# Editing an antibody Fv against a DUF6434 domain-containing protein

The target is a DUF6434 domain-containing protein, and the sequence used here may represent a single domain of it.

Target sequence: MAPFDWHSDPITPDTPVTDNYKNTQNVRRYMTAQCGQGFKFDRSFMQWIKDGTNKTMGEVAGEWLRRRAAE

The site considered is largely helical and includes adjoining loop residues. The binder is an antibody Fv with heavy (VH) and light (VL) variable domains.

Starting design: VH: QVQLQQSGPRLVRPSQTLSLTCAISGDSDPGVLYLYSWIRQSPSRGLEWLGRTFASKIGLNDYAVSVKSRITVNPDTSRNQFTLQLNSVTPEDTALYYCARRDVDLIRPSSPYKLYWGQGTLVTVSS VL: QSALTQPASVSGSPGQSITISCTGTSSMVGNLNYVNWYQQHPDKAPKVLLYEVSKRPSGVSSRFSGSKSGNTASLTISGLQAEDQADYHCSSRLSDTQPVFGGGTKLTVL

Computed backbone of the complex, before any changes:
């Protein structure tokens, strides 16, 4: 019913990225917890998050880690 | 010193599930991402990456297209180990199976490539 | 059938130099710098010889060098020694970040 509050609602790996997604401190805390202290947003990654494809925040964390770990 | 020790059966019947375990010993570092992989080797296909899991709370897994309908890789961080399950095996799954751990430094961008392998387990799929 | 093509075998004499090729697509080799090389002796797990085309881990002899031109990466072994007789594998990634290996090359030292 009410939209997900990206500023304060708890984020879990199953949380879908919604149309009202914002790059908030709540998101940064989640991403740092999942990806480590070296986590940083960049323009390409932020554009990918908001590209309209179906994805969860677990998949968002995973994609950052895959880009960091690129073999 | 990091060591990966594999265990599991060496003979599996067709249509059954192949299950292997990789137990890891050695220090862990909170600034390092650990990628846990299964790789197999056969004379006809050479080295073949099967899938991986991250040693993290998010349960991230990647699987090779050729096996993704049949494979599960599960971490067990409380026991410092991870497992391979490959369902519905056929004789074409006969291979030498390796577990491996790749260490990725999440803090330092120019870190050396570190990859540790288990001893290998030859698994035969036959009636 | 491998997406990365290596010669099945190469040979050389002690003291000589040899080169092993690894050819793929522009998306696997030409446009990326993620080619690795592995050495595998009989009954042993592979070990990393080179990573990121040309970088050598600590403990790997400077006799091993790597390069890339177009869609082909190359491993060069100079000053061949008997212990270099092994299988050599290249790897890269598919466009979706999944690792892929070449078919392997058996090096014989005569």
């Amino acid at each position: 019913m009410a939209p997900f509050d990206w500023h304060s609602d708890p984020i879990t790996p199953d949380t879908p990225v919604t149309d009202n997604y914002k790059n908030t401190q709540n998101v940064r805390r989640y991403m740092t917890a999942q990806c480590g202290q070296g986590f940083k947003f960049d323009r390409s990654f932020m554009q990918w998050i908001k590209d309209g494809t179906n994805k969860t925040m677990g998949e968002v964390a995973g994609e950052w880690l895959r880009r960091r770990a690129a073999e | 010193q990091v060591q990966l020790q594999q265990s599991g059966p060496r003979l599996v019947r067709p249509s059954q599930t192949l299950s292997l375990t990789c137990a890891i010993s050695g220090d862990s570092d909170p600034g390092v991402l650990y990628l846990y992989s299964w790789i197999r080797q056969s004379p006809s296909r050479g080295l073949e990456w099967l899938g991986r899991t991250f040693a993290s709370k998010i349960g991230l897994n990647d699987y090779a297209v050729s096996v993704k309908s049949r494979i599960t890789v599960n971490p067990d961080t409380s026991r410092n180990q991870f497992t391979l399950q490959l369902n519905s095996v056929t004789p074409e799954d006969t291979a030498l199976y390796y577990c491996a751990r790749r260490d990725v430094d999440l803090i330092r961008p120019s870190s050396p490539y570190k990859l540790y392998w288990g001893q290998g387990t030859l698994v035969t799929v036959s009636s | 059938q491998s997406a990365l093509t290596q010669p099945a075998s190469v040979s050389g004499s002690p003291g000589q130099s040899i080169t092993i090729s690894c050819t793929g697509t522009s998306s696997m080799v030409g446009n990326l710098n993620y080619v690795n090389w592995y050495q595998q002796h009989p009954d042993k797990a592979p070990k990393v010889l080179l990573y990121e085309v040309s970088k050598r881990p600590s403990g790997v002899s400077s006799r091993f060098s790597g390069s890339k031109s177009g869609n082909t990466a190359s491993l060069t072994i100079s000053g061949l020694q008997a212990e270099d007789q092994a299988d050599y594998h290249c790897s890269s990634r598919l466009s979706d970040t999944q690792p892929v290996f070449g078919g392997g090359t058996k090096l014989t030292v005569l």

Binder residues carry a VH or VL prefix, and numbering is sequential along each chain, not by an antibody scheme. Each design is made from, and compared with, the best one so far, called the reference. All structures and effects come from computation, and none has been measured in an experiment.

## 1. VH V104Y and VH L106I

Together, VH V104Y and VH L106I in CDR-H3 are expected to reduce affinity. One replaces a small branched side chain with a large aromatic one, and the other moves a branch point closer to the backbone. Neither this design nor the starting Fv can be placed reliably on the target, so contacts cannot explain the result. The start remains the reference.

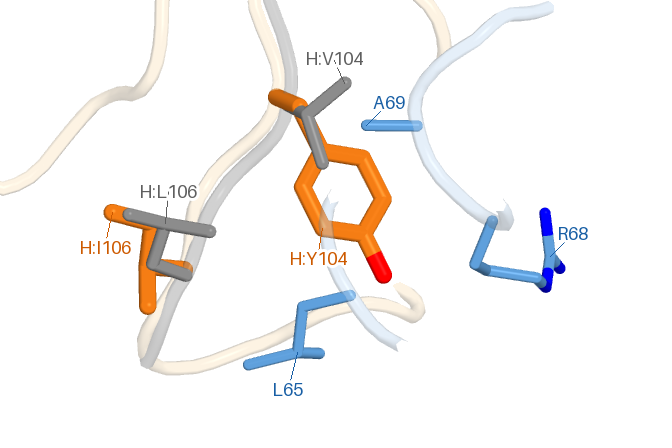
VH V104Y and VH L106I near target L65, R68 and A69, with the old binder laid onto the new pose, old side chains in gray, new ones in orange and target residues in blue. In every panel, a dashed line is a polar contact in that particular model; the discussion ignores those that don't recur across predictions.

## 2. VH R108D and VH P109E

The CDR-H3 pair VH R108D and VH P109E gives a predicted loss. The loop gives up a positive charge and a proline's backbone constraint while acquiring two carboxylates. Its position on the target is uncertain before and after, and the two effects cannot be separated. Both edits are dropped.

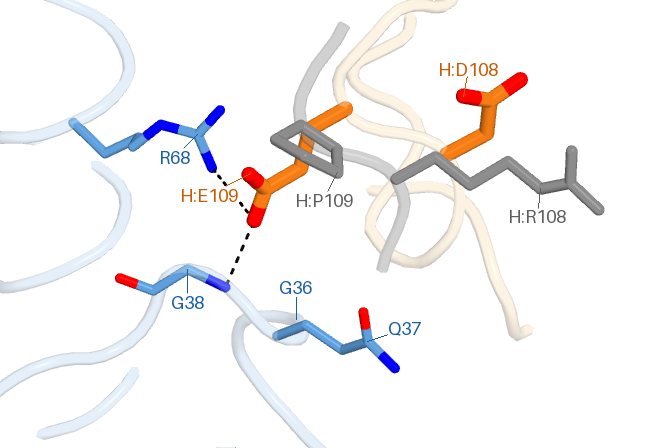
VH R108D and VH P109E with target G36, Q37, G38 and R68, the old binder superposed on the new pose.

## 3. VH R102M

VH R102M, near the start of CDR-H3, is expected to hurt binding. Methionine is long and flexible like arginine but lacks its charge and side-chain hydrogen-bond donors. Those features may matter here, although no dependable binding mode is available to show a partner for them. Arginine stays.

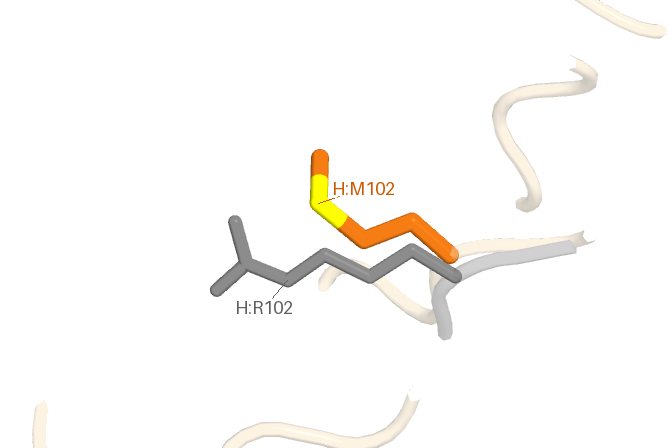
VH R102M with the old binder laid onto the new pose and no target residue near enough to be drawn.

## 4. VH K57L and VH R102W

With VH K57L in CDR-H2 and VH R102W in CDR-H3, the Fv is expected to be a weaker binder. Two basic side chains become hydrophobic, and the docking remains unresolved. The result fits a preference for arginine at VH position 102, but the lysine edit could also be responsible. Neither is kept.

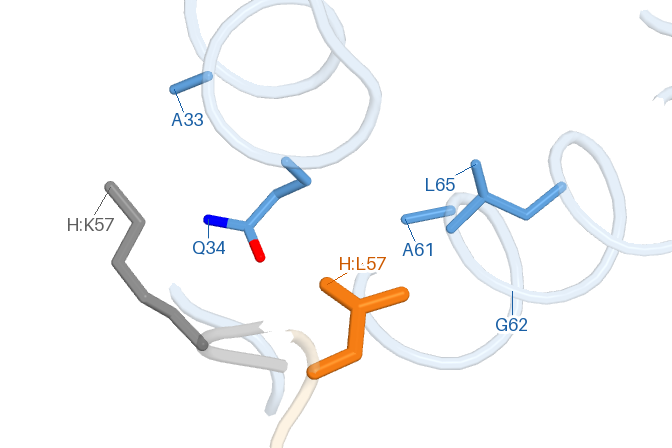
VH K57L beside target A33, Q34, A61, G62 and L65.

## 5. VH D105Y and VH L106Y

Introducing VH D105Y and VH L106Y into CDR-H3 is expected to reduce affinity. Tyrosines often serve antibody interfaces by combining broad packing surfaces with hydrogen bonding, but this adjacent pair produces no well-defined complex. The structural cause is unknown, and the reference is unchanged.

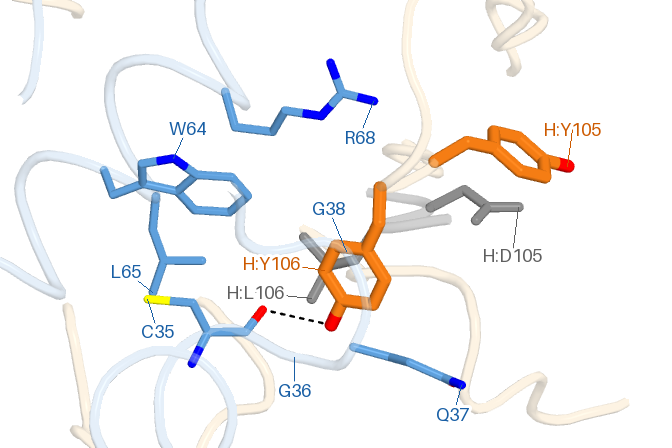
VH D105Y and VH L106Y among target C35 to G38, W64, L65 and R68.

## 6. VH F54W and VH L106W

VH F54W in CDR-H2 and VH L106W in CDR-H3 amount to a predicted loss. Both enlarge hydrophobic side chains without settling the Fv on the target, and both are discarded. Isoleucine, tyrosine and tryptophan at VH position 106 have now each appeared in a poorer design, though always alongside another edit.

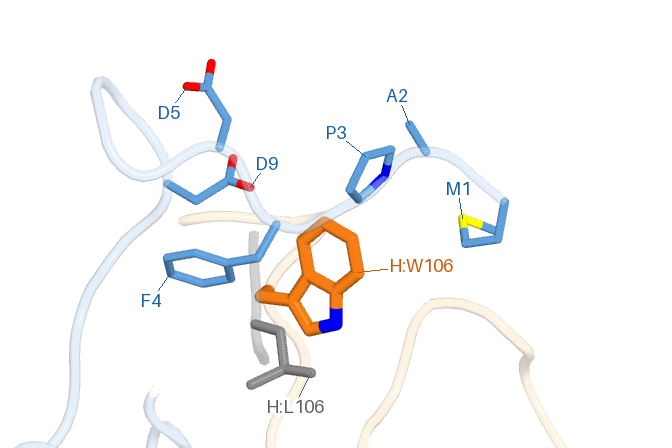
VH L106W with target M1 to D5 and D9, the old binder superposed on the new pose.

## 7. VH I107T

The single CDR-H3 edit VH I107T is expected to enhance affinity. A credible binding mode appears for the first time, with the threonine just grazing target Q37 and G38. Threonine keeps isoleucine's β-branching but is smaller and polar, which may better suit a position beside a glutamine and a loop backbone. Such light contact does not fully explain the gain. This design becomes the reference.

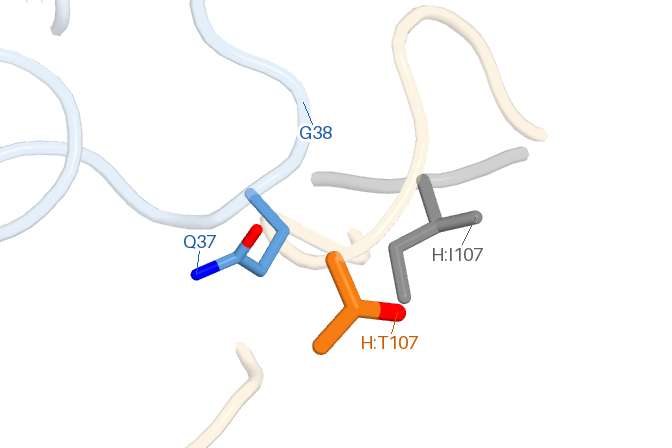
VH I107T next to target Q37 and G38.

## 8. VH P109L and VH S111M

Combining VH P109L and VH S111M in CDR-H3 is expected to reduce affinity sharply. In the reference, VH P109 rests against target K40 and VH S111 lightly contacts target R68. After the edits, the Fv no longer has a reliable placement. Larger hydrophobic side chains may fit poorly beside these basic residues, but neither edit can be blamed individually. Both are rejected.

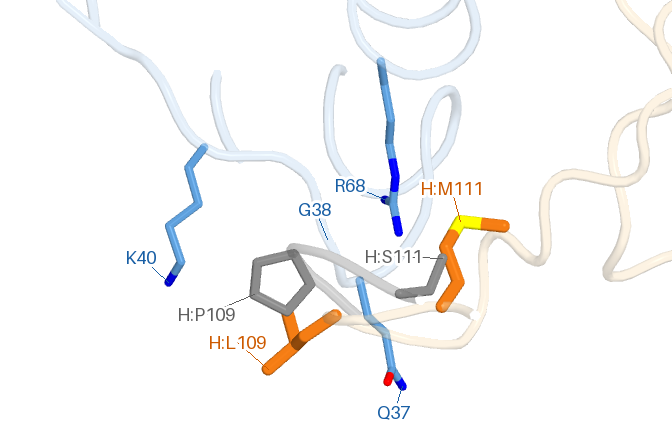
VH P109L and VH S111M near target Q37, G38, K40 and R68.

## 9. VH S110W and VL T97E

The design carrying VH S110W in CDR-H3 and VL T97E in CDR-L3 is expected to be a much weaker binder. Beforehand, VH S110 brushes target R68, while VL T97 lies against target R66 and hydrogen-bonds to it. Afterwards, the binding mode is uncertain. Glutamate could in principle pair with arginine, but its extra length, or the bulk of the tryptophan, may disrupt the fit. Neither edit is carried forward.

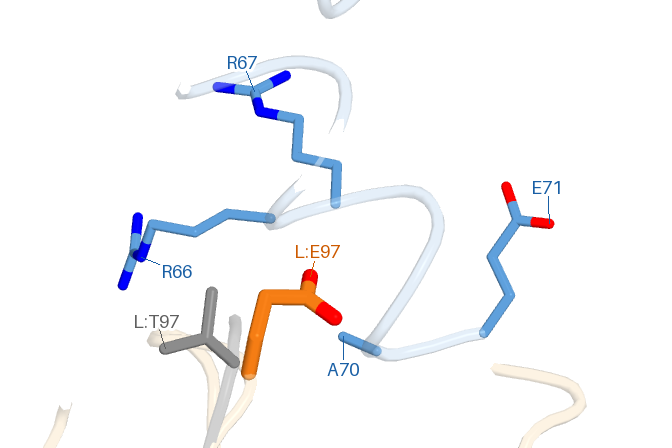
VL T97E with target R66, R67, A70 and E71, the variant laid onto the earlier design's pose.

## 10. VL D96H

In CDR-L3, VL D96H is expected to hurt binding. The aspartate makes marginal contact with target R66, whereas the histidine leans on target R67. Elsewhere, VH F54 gains packing against target L65, and VL T97 loses its hydrogen bond to target R66. Removing a negative charge near two arginines plausibly costs more than the new packing returns. Aspartate is retained.

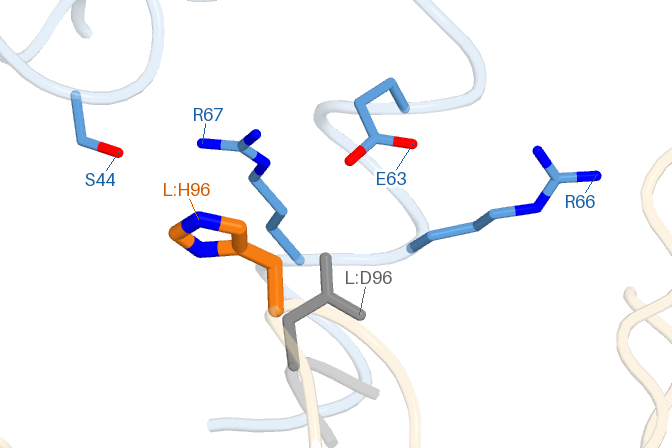
VL D96H among target S44, E63, R66 and R67.

## 11. VL P99K

VL P99K, also in CDR-L3, brings a predicted gain. The proline has no consistent contact with the target, but the lysine forms a salt bridge with target E71, the last residue of the sequence. This charge pair is the likeliest source of the improvement.

The surrounding interface also shifts. VH F54 trades target A69 for L65, and VH R52 moves against target R66 despite their shared positive charge. VL Y34 loses its packing with target E71, and VL T97 loses its hydrogen bond to target R66, so that bond appears dispensable here. VL P99K joins VH I107T in the reference.

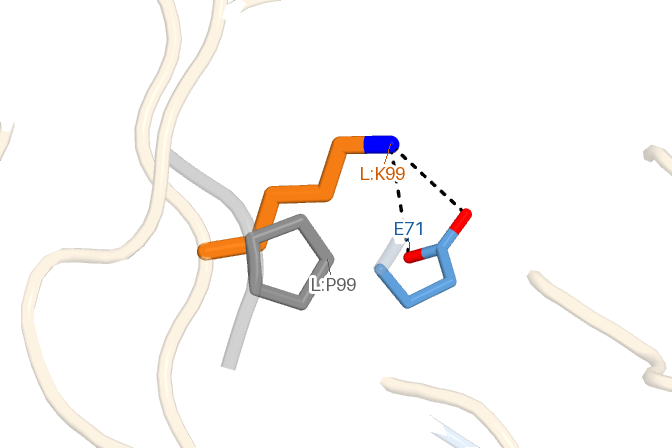
VL P99K and target E71, with the old binder superposed on the new pose.

## 12. VH P109E

On its own, VH P109E in CDR-H3 is expected to leave affinity about the same. Glutamate preserves the proline's packing against target K40 and its backbone hydrogen bond to target R68. It adds a salt bridge to target K40, and VL Y34 regains contact with target E71. The cost of desolvating the charges or loosening the loop may offset these additions. Proline thus seems not to be essential, but it stays in the reference.

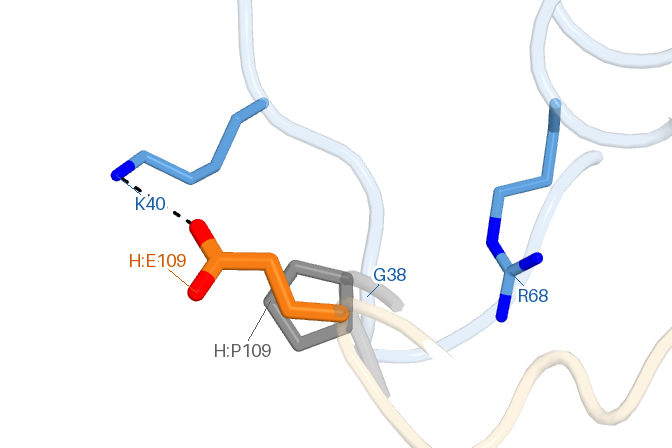
VH P109E beside target G38, K40 and R68.

## 13. VH L60K

The CDR-H2 edit VH L60K produces a large predicted loss. Leucine skims target G62 and R66, while lysine keeps only a faint contact with the arginine. VH R52 moves away from target R66, and VH I58 loses its packing against target Q34. Renewed contacts of VH F54 with target A69 and VL Y34 with target E71 do not compensate. An added positive charge near target R66 may displace CDR-H2, which would explain how a lightly contacting position matters so much. Leucine is kept.

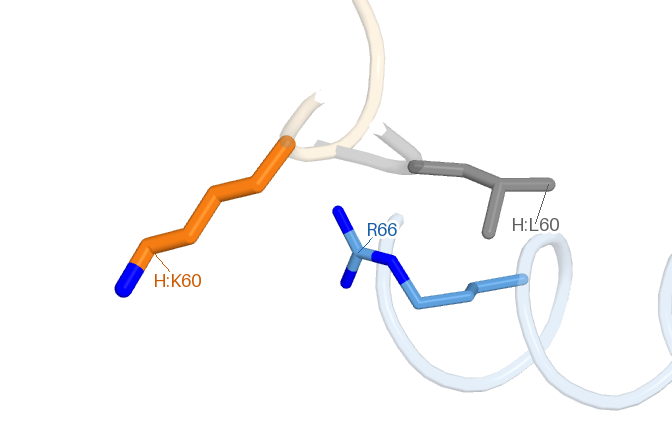
VH L60K and target R66, with the old binder laid onto the new pose.

## 14. VH Y113A

VH Y113A, late in CDR-H3, is expected to reduce affinity greatly. The tyrosine has only glancing contacts with target A69, A70 and E71, and alanine makes none that persist. Other losses are spread across both chains: packing of VH L106 against target L65, the hydrogen bond from VL N36 to the backbone of target A70, and that between VL D96 and target W48. VH I58 does gain contact with target A61. The pattern suggests that the ring supports neighbouring loops in their binding arrangement. Tyrosine remains.

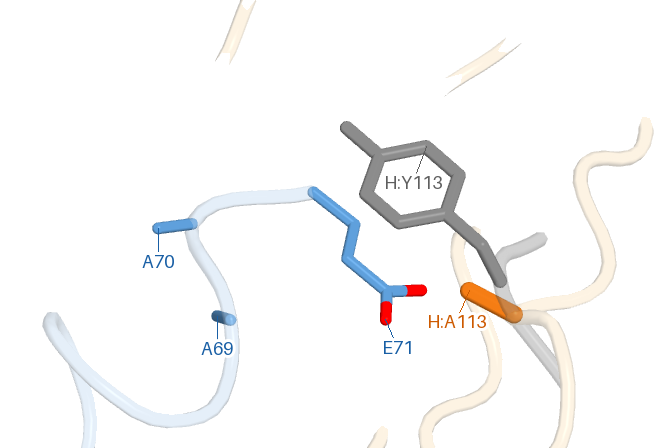
VH Y113A near target A69, A70 and E71.

## 15. VH L35V and VH I58L

With VH L35V in CDR-H1 and VH I58L in CDR-H2, the Fv is expected to be a stronger binder. VH L35 lies against target E71, whereas the shorter valine only just reaches target A69. At VH position 58, packing moves from target Q34 and L65 to target A61. Valine may leave more room for target E71 and its charged partners, and leucine may fit the helix better, but neither edit is tested alone. Both are carried forward.

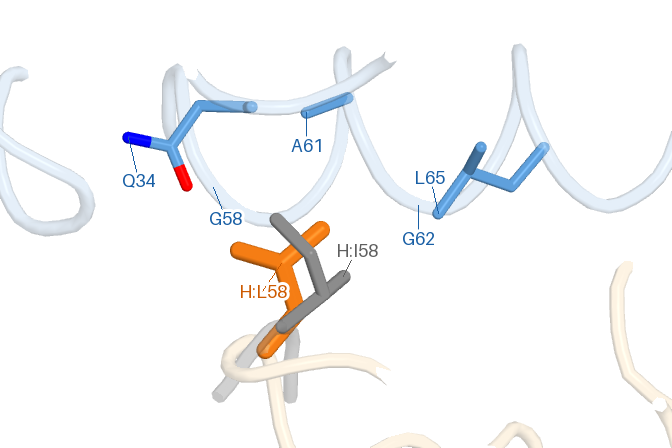
VH I58L among target Q34, G58, A61, G62 and L65.

## The resulting design

Design 15 is the best overall, combining VH L35V, VH I58L, VH I107T and VL P99K. It is expected to be a much stronger binder than the start, although its modelled interface carries only moderate confidence.

Final design: VH: QVQLQQSGPRLVRPSQTLSLTCAISGDSDPGVLYVYSWIRQSPSRGLEWLGRTFASKLGLNDYAVSVKSRITVNPDTSRNQFTLQLNSVTPEDTALYYCARRDVDLTRPSSPYKLYWGQGTLVTVSS VL: QSALTQPASVSGSPGQSITISCTGTSSMVGNLNYVNWYQQHPDKAPKVLLYEVSKRPSGVSSRFSGSKSGNTASLTISGLQAEDQADYHCSSRLSDTQKVFGGGTKLTVL

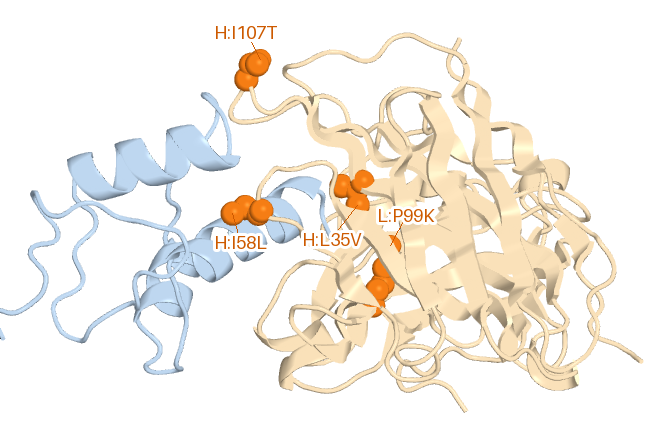
The whole final complex, with the target in pale blue, the binder in pale orange and side chains that differ from the start as orange spheres.

## What the target wants from a binder

The predictions favor a binder that covers the target's C-terminal helix and surrounds its acidic end with basic side chains. VL K99 and VH R52 form salt bridges with target E71, while VL R93 hydrogen-bonds to that residue's backbone and pairs with target E63. VH R102 and VL N36 bond to the backbones of target A69 and A70, respectively. The target's arginines take acidic or polar partners: target R66 pairs with framework VH D62, and target R68 bonds to VH S111 and the backbones of VH D105, R108 and P109. Some like charges remain close, and many of these contacts are not tested individually.

Along the helix, the models favor hydrophobic packing. VH L33, F54 and L106 meet target L65, while VH L58 and L60 cover target A61 and G62. VH L106 also makes main-chain hydrogen bonds with target Q37 and G38. At the margins, the preferred side chains are a small polar threonine at VH position 107, tyrosine at VH position 113 and, in combination with VH L58, valine at VH position 35. VH position 109 accepts proline or glutamate.

The predictions disfavor lysine at VH position 60, truncation of VH Y113, and the tested replacements of charged VH R102 and VL D96. Every design that adds aromatic bulk to CDR-H3 also fares worse, although each carries two edits. Overall, they favor modest changes of shape and a well-placed positive charge at target E71.